# Designing a minibinder against proteasome assembly chaperone 3

Target, proteasome assembly chaperone 3: MMEVQSTYPITKKGAVLLDGKHVDVALTTFEDRFLLVITQYQKFGTLVHVTRDNLPLDKREEIYSTRVLLGNDEPVTHVFARNIAKHVLKTHSKPLLLSIALEDYTPQVMKGIEKVIQDYLI

Starting binder: MRRKLSPEEKKRRKERLKRLHKRLNEWLPYYLNSDGPPPPGMSREEYKEYRAKYGPVLYEVFELVERIYQ

This is the structural model for those sequences.
């Protein structure tokens, strides 16, 4: 007898040095959602819940709803979360739970992290 | 039939989320190093059991998130 086992959760990890600071990035795919952890100090940080909303059939635009559950609720947090979601949720409507523990949200840091996600985690 | 959460219910679940968040921080180093060797003084079997104790915490966080944003 052969049983089919779920292969979830599946974790993919990357790391990058940005402005002399080590950043770890880990994406875990569950059957029904994603967890993405971005951390400079091996800590869970600001928690953001992200969902992808579908538009009517003849539109190609994706809308990402972001809500800060705990931590820093600033406009830049939402911008970063949406930019990440564009990569992670491109082919899936699963919710994303995002944990961000970063000292600074400079454009260079955010773009560097997005690149790691694109190149190594998706 | 599911009804929307009251403000008191949302506050209580947010407080639980904060406690789970703190517990997740104990788990995080092992999560980030899941493919690496166990910490010194811990067998591979002990490490597997330790990680299993904190794995379900993530599902509790997901459940709370779902209930907040149903």
């Amino acid at each position: 007898m052969m049983e089919v086992q779920s292969t979830y959760p599946i974790t993919k990890k990357g790391a990058v040095l940005l402005d002399g600071k080590h950043v770890d990035v880990a994406l875990t795919t569950f059957e029904d959602r994603f967890l993405l952890v971005i951390t400079q100090y091996q800590k869970f940080g600001t928690l953001v819940h992200v969902t992808r909303d579908n538009l009517p059939l003849d539109k190609r635009e994706e809308i990402y709803s972001t809500r800060v559950l705990l931590g820093n609720d600033e406009p830049v947090t939402h911008v970063f979360a949406r930019n990440i979601a564009k990569h992670v949720l491109k082919t899936h409507s699963k919710p994303l739970l995002l944990s961000i523990a970063l000292e600074d949200y400079t454009p260079q840091v955010m773009k560097g992290i997005e690149k790691v996600i694109q190149d190594y985690l998706i | 039939m599911r009804r929307k959460l009251s403000p008191e219910e949302k506050k209580r679940r947010k407080e639980r989320l904060k406690r789970l968040h703190k517990r997740l921080n104990e788990w995080l180093p092992y999560y980030l190093n899941s493919d690496g060797p166990p910490p010194p003084g811990m067998s591979r079997e002990e490490y597997k059991e330790y990680r299993a104790k904190y794995g379900p915490v993530l599902y509790e966080v997901f459940e709370l998130v779902e209930r907040i944003y149903q």

All structures and effects on binding described here come from computational prediction, not laboratory measurement.

1. Q: In helix 1 of the binder, Leu24 touches target Phe44. Tyr31 lies against target Thr11, Ala26, Thr28 and Val37, hydrogen-bonding to Thr28. Leu32 meets target Asp24 and Gln42, and its backbone bonds to Lys13. How would you describe the impact of p.Leu24Met + p.Tyr31Leu + p.Leu32Gln on binding? A: Negative, by prediction. The variant cannot be placed reliably on the target. Losing a ring and its hydroxyl while making position 32 polar may undermine this patch, but the mutations cannot be judged separately.

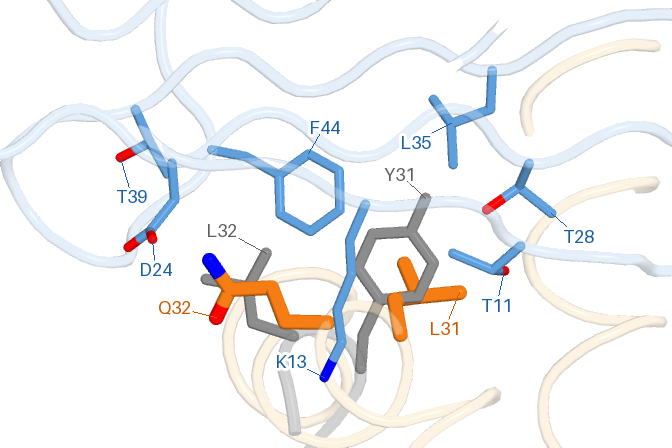
p.Tyr31Leu and p.Leu32Gln near target Thr11, Lys13 and Thr28, with old side chains gray, new ones orange and target residues blue. Dashes in these pictures mark polar contacts in a single prediction; a bond that most other predictions lack is treated as absent in the text.

2. Q: Starting from the same leucines, what does p.Leu24Lys + p.Leu32Asn do to complex formation? A: It is predicted to be strongly disfavoured, and no dependable binding arrangement emerges. Tyr31 is intact this time, so the likely cost lies in replacing greasy interface side chains with ones that prefer water.

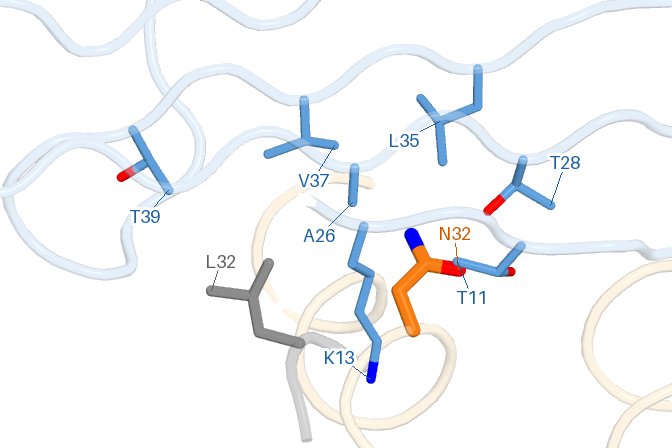
p.Leu32Asn, overlaid on the earlier design's pose, near target Ala26, Thr28 and Val37.

3. Q: Binder Asn33, in the loop just after Leu32, only grazes target Lys13. How would binding shift with p.Leu32Ile + p.Asn33Phe? A: It would probably not shift, and the starting design remains the current lead. Ile32 keeps the backbone bond and touches target Val37, while Phe33 takes over Asp24 and Gln42. Binder Trp27 loses target Phe44, and binder Ser34 its bond to Lys13. Keeping position 32 hydrophobic may be why this pair is tolerated.

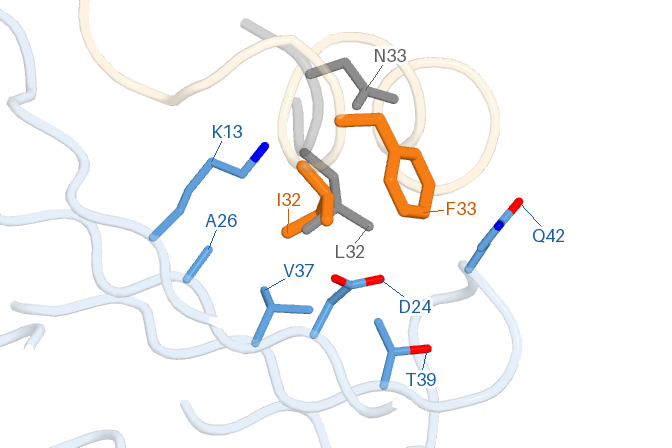
p.Leu32Ile and p.Asn33Phe with target Lys13, Asp24, Val37 and Gln42.

4. Q: Earlier in helix 1, binder Leu17 rests on target Leu47, Leu69 and Leu70, and binder Lys18 on Leu70. Would p.Leu17Ile + p.Lys18Ile compromise the binder's hold? A: Unlikely; the predicted hold stays about the same, and neither mutation is kept. Ile17 only brushes target Leu47, and Ile18 still meets Leu70. Binder Asp35 loses its salt bridge to target Lys13, but binder Tyr59 gains target Asp32 and Arg33, which may compensate.

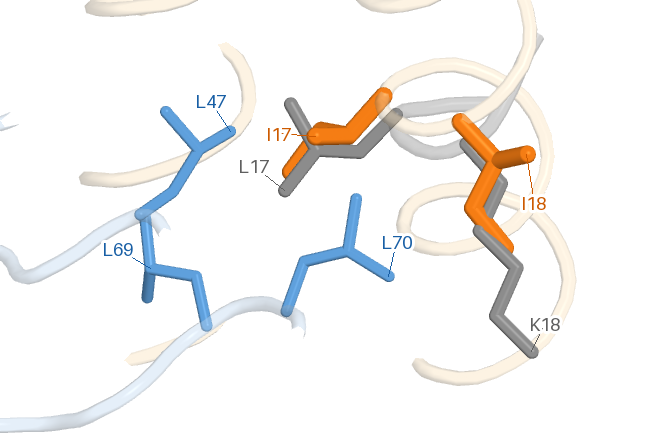
p.Leu17Ile and p.Lys18Ile beside target Leu47, Leu69 and Leu70.

5. Q: Binder His21 touches target Phe44, Leu47 and Leu70 and hydrogen-bonds to the Gly45 backbone. Binder Glu66, in helix 2, hardly reaches target Arg33. True or false: p.His21Arg + p.Glu66Asp changes binding very little. A: False; predicted binding improves, and this becomes the current lead. Arg21 gives up Leu47 but keeps the other contacts, and Asp66 forms a salt bridge with Arg33. The shorter acid may position its charge better, though either mutation could be responsible.

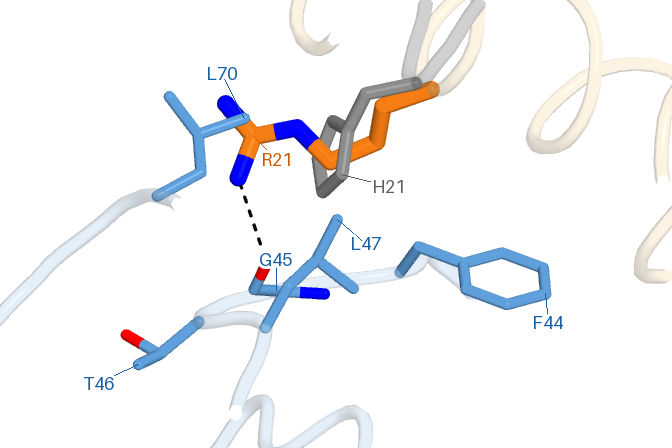
p.His21Arg with target Phe44, Gly45, Leu47 and Leu70.

6. Q: Binder Leu58, in helix 2, lies against target Phe30 and Leu35. Leu32 retains its original contacts, and Asp66 its salt bridge. What is the impact of p.Leu32Glu + p.Leu58Lys + p.Asp66Ile? A: Strongly negative, by prediction, with no trustworthy placement on the target. Charges replace interface leucines, and isoleucine cannot form a salt bridge. Any of these could hurt, although every polar substitute at position 32 has now accompanied a loss.

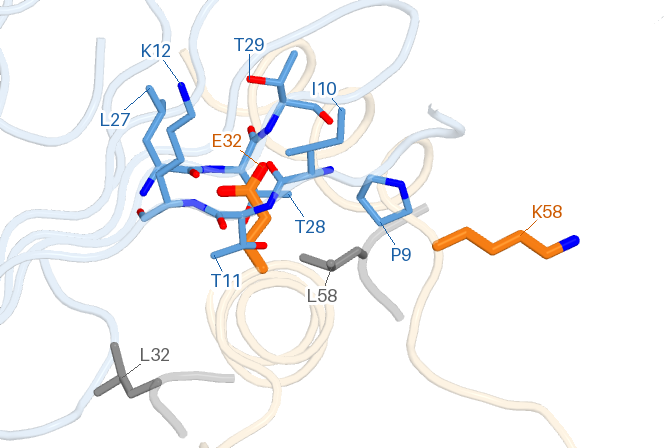
p.Leu32Glu and p.Leu58Lys, overlaid on the earlier design's pose, near target Pro9, Thr11 and Thr28.

7. Q: Binder Tyr31 still hydrogen-bonds to target Thr28 amid Thr11, Ala26 and Val37, while Gly55 in helix 2 has no consistent partner. How does p.Tyr31Phe + p.Gly55Leu affect complex formation? A: It is predicted to be favoured, and both mutations are kept. Phe31 retains target Thr11 and gains a backbone bond to Lys13, so the hydroxyl appears dispensable. Leu55 reaches target Phe30 as binder Leu58 leaves it. Leucine also suits a helix better than glycine, which may contribute.

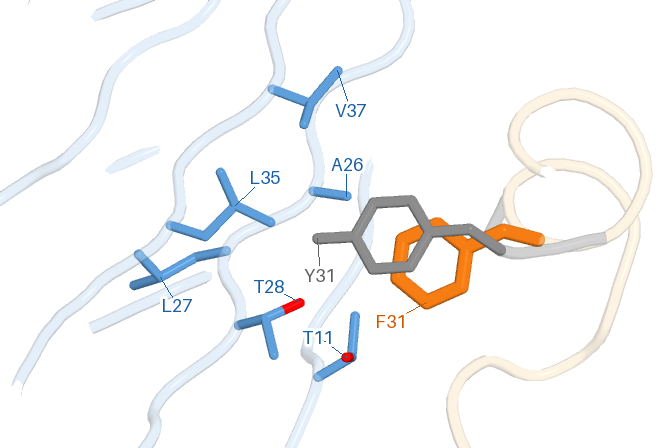
p.Tyr31Phe near target Thr11, Ala26, Thr28 and Val37.

8. Q: Binder Arg21 engages target Phe44, Gly45 and Leu70, and Leu55 covers target Phe30. How would binding shift on reverting them with p.Arg21His + p.Leu55Gly? A: It is predicted to weaken greatly. His21 regains target Leu47 and keeps the Gly45 bond, but Gly55 makes no lasting contact, and binder Phe31 loses its bond to Lys13. At least one of Arg21 and Leu55 evidently matters; the lost packing and helix stability make Leu55 a plausible candidate.

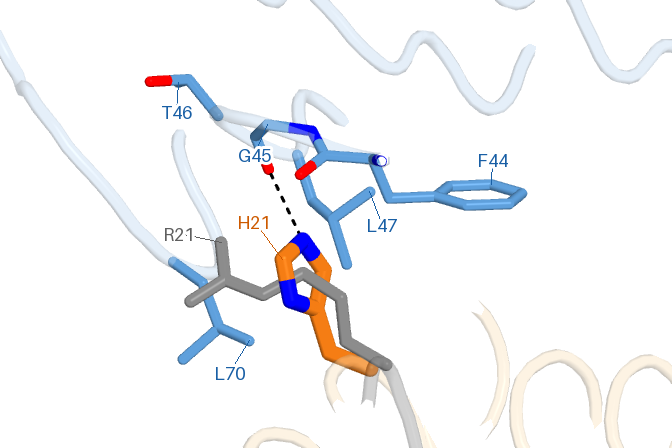
p.Arg21His with target Phe44, Gly45, Leu47 and Leu70.

9. Q: Binder Ser34, in the loop, now just skims target Lys13, and binder Tyr69, late in helix 2, touches target His49 and Arg67. Would p.Ser34Met + p.Tyr69Val compromise the hold? A: Unlikely; it is predicted to tighten, giving a new current lead. Met34 lies against target Thr11 and Lys13, and Val69 keeps His49. Binder Val65 gains target Leu97, and the backbone of binder Ile68 bonds to Arg67, though Leu55 slips off target Phe30. The smaller valine may let the helix end settle closer.

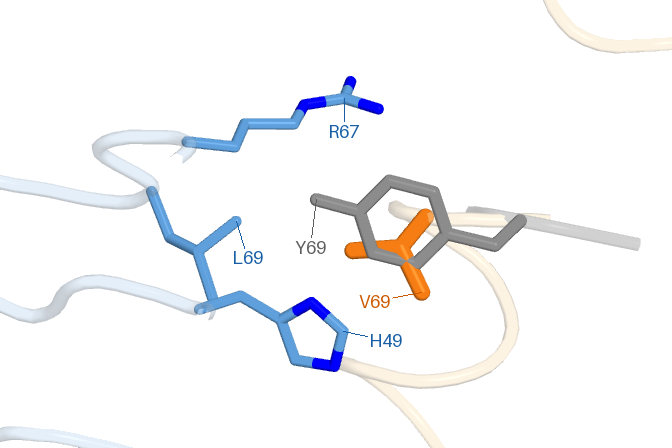
p.Tyr69Val near target His49, Arg67 and Leu69.

10. Q: In helix 2, binder Tyr47 and Pro56 have no regular target partners, and Ile68 has its backbone bond to target Arg67. True or false: p.Tyr47Phe + p.Pro56Lys + p.Ile68Leu changes binding very little. A: False; computed binding improves, and all three are carried forward. Phe47 and Lys56 likewise lack partners, and Leu68 keeps the bond. Elsewhere, binder Leu32 gains target Lys13 and Ala26, while binder Phe31 loses Thr11. The contacts offer no clear explanation; removing a proline may steady the helix.

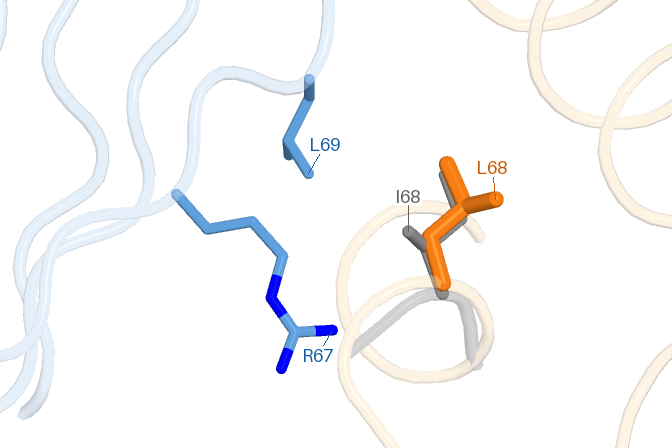
p.Ile68Leu beside target Arg67 and Leu69.

11. Q: Binder Leu24 touches target Phe44, and Leu68 bonds through its backbone to target Arg67. How would you describe the impact of p.Leu24Phe + p.Leu68Trp? A: Sharply negative, according to the prediction. Both contacts survive and Trp68 adds target Leu69, yet binder Leu32 loses target Lys13, Ala26 and Val37. The larger rings may push the binder into a poorer fit despite their added surface.

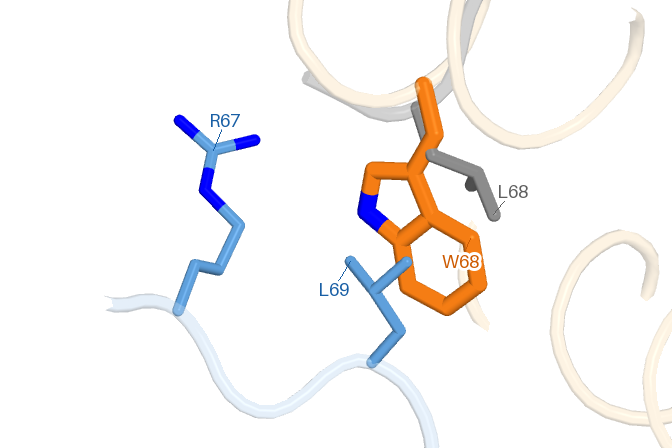
p.Leu68Trp beside target Arg67 and Leu69.

12. Q: Neither binder Trp27 in helix 1 nor Tyr50 in helix 2 now contacts the target consistently. What does p.Trp27Tyr + p.Tyr50Gly do to complex formation? A: It is predicted to be favoured, and the variant becomes the current lead. Neither new residue engages the target, but binder Tyr54 now reaches target Phe44, while Leu32 leaves target Lys13. Removing bulk may give Tyr54 room to move, an indirect effect.

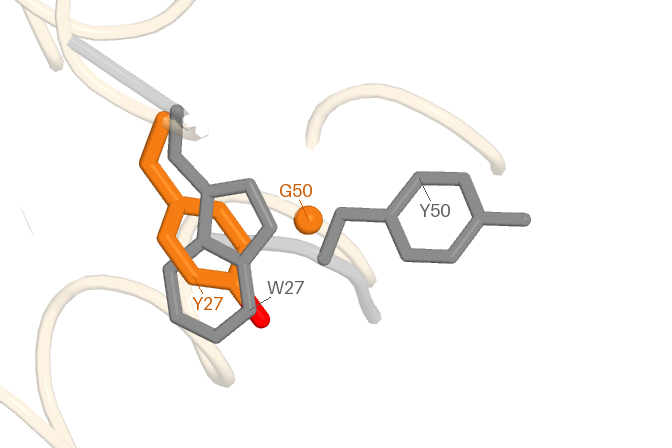
p.Trp27Tyr and p.Tyr50Gly, with no target residue close enough to draw.

13. Q: Binder Leu17 touches target Leu47 and Leu70, loop residue Asp35 hydrogen-bonds to the target Thr11 backbone, and Tyr59 in helix 2 rests on target Phe30. How would binding shift with p.Leu17Pro + p.Asp35Glu + p.Tyr59Pro? A: It would likely weaken a great deal. Pro17 trades Leu47 for target Leu69, Glu35 touches Thr11 without the bond, and Pro59 loses Phe30. Proline cannot donate a backbone hydrogen bond, so both helices may be distorted.

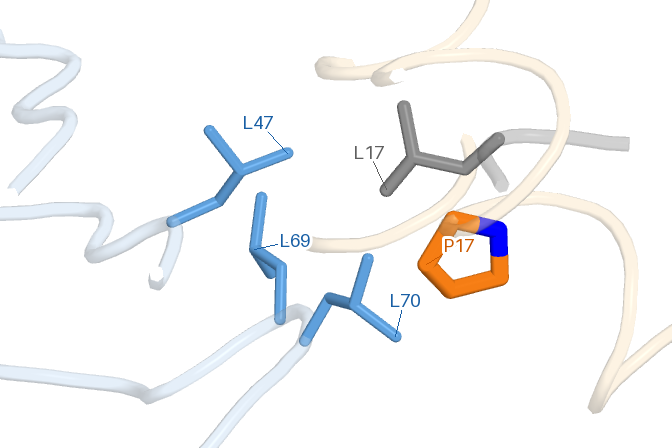
p.Leu17Pro near target Leu47, Leu69 and Leu70.

14. Q: Binder Leu17 sits on target Leu47 and Leu70, and Tyr54 on target Phe44. Would p.Leu17Phe + p.Tyr54Phe compromise the hold? A: Yes, the prediction is for a weaker hold. Phe17 moves from Leu47 to target Leu69, Phe54 keeps Phe44, and binder Leu32 loses target Asp24 and Ala26. The ring may fit the leucine patch poorly, or the Tyr54 hydroxyl may matter.

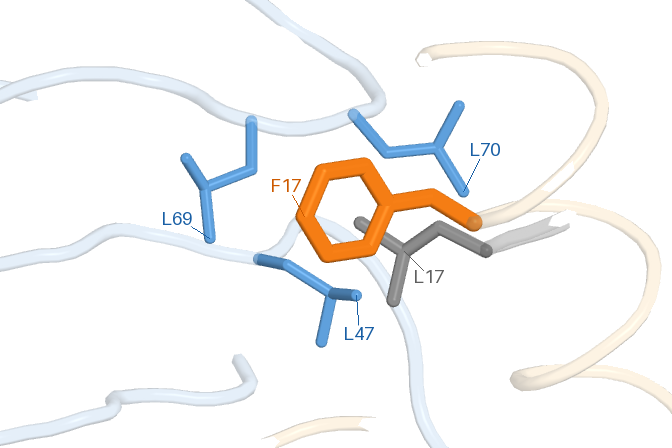
p.Leu17Phe near target Leu47, Leu69 and Leu70.

15. Q: Binder Leu17 has those same partners, and Leu68 its backbone bond to target Arg67. True or false: p.Leu17Glu + p.Leu68Ala changes binding very little. A: False; predicted binding deteriorates severely. Ala68 keeps the bond, but Glu17 touches only target Leu70. Binder Lys18 loses Leu70, and binder Arg21 and Asn25 stop packing against target Phe44. A charge among the target's leucines probably loosens helix 1, though the trimmed side chain at 68 may contribute.

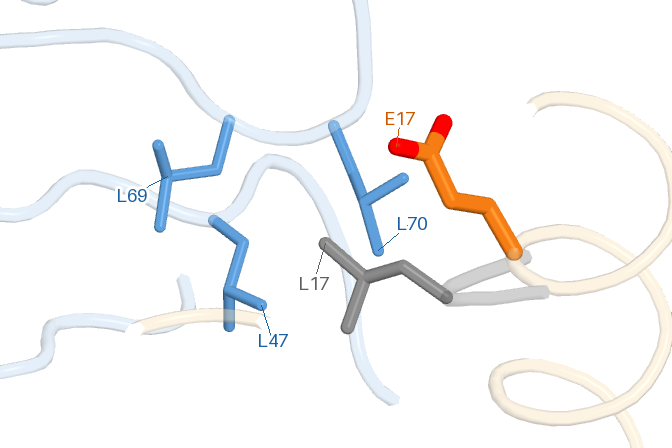
p.Leu17Glu near target Leu47, Leu69 and Leu70.

16. Q: Binder Tyr54 touches target Phe44, and Leu58 touches target Leu35. What is the impact of p.Tyr54Phe + p.Leu58Glu on binding? A: Negative, by prediction. Phe54 adds Leu35 and Glu58 still reaches it, but binder Asn25 stops packing against target Phe44, and binder Leu32 loses target Asp24. A carboxylate is a poor match for this nonpolar surface. However, round 14 also carried p.Tyr54Phe and fell behind, so that mutation may share the blame.

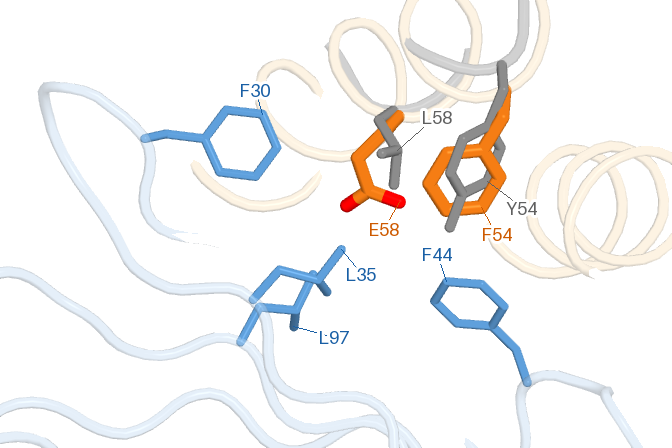
p.Leu58Glu and p.Tyr54Phe with target Phe30, Leu35, Phe44 and Leu97.

The best design is that of round 12, which accumulates the mutations of rounds 5, 7, 9, 10 and 12. It has a confidently modelled interface and is predicted to bind far better than the starting binder.

Final binder: MRRKLSPEEKKRRKERLKRLRKRLNEYLPYFLNMDGPPPPGMSREEFKEGRAKYLKVLYEVFELVDRLVQ

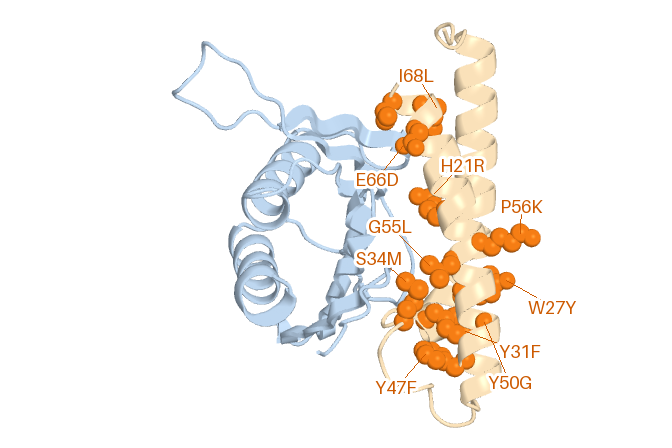
The final complex, with the target pale blue, the binder pale orange and side chains that differ from the start as orange spheres.

For this target, the predictions favour mostly nonpolar packing supported by polar anchors, though mutations made together leave individual preferences tentative. In binder helix 1, they favour leucine or a similar aliphatic residue at 17 against target Leu47 and Leu70, and Arg21 bonding to the target Gly45 backbone. Binder Leu24, Asn25 and Leu28 gather around target Phe44, with Asn25 bonding to its backbone. Binder position 32 suits leucine or isoleucine near target Val37, and in the loop, Met34 meets target Thr28 while Asp35 bonds to the Thr11 backbone.

In binder helix 2, the predictions favour Tyr54 against target Phe44, and Leu55, Leu58, Tyr59 and Phe62 over the hydrophobic surface of target Phe30, Leu35 and Leu97. Binder Asp66 pairs with target Arg33, compact valines at 65 and 69 meet target His49, and the backbone of binder Leu68 bonds to target Arg67.

The predictions argue against polar or charged side chains at binder positions 17, 24, 32 and 58, larger rings at 17, 24 and 68, and new prolines within the helices. They also favour keeping Arg21 and Leu55 rather than reverting both.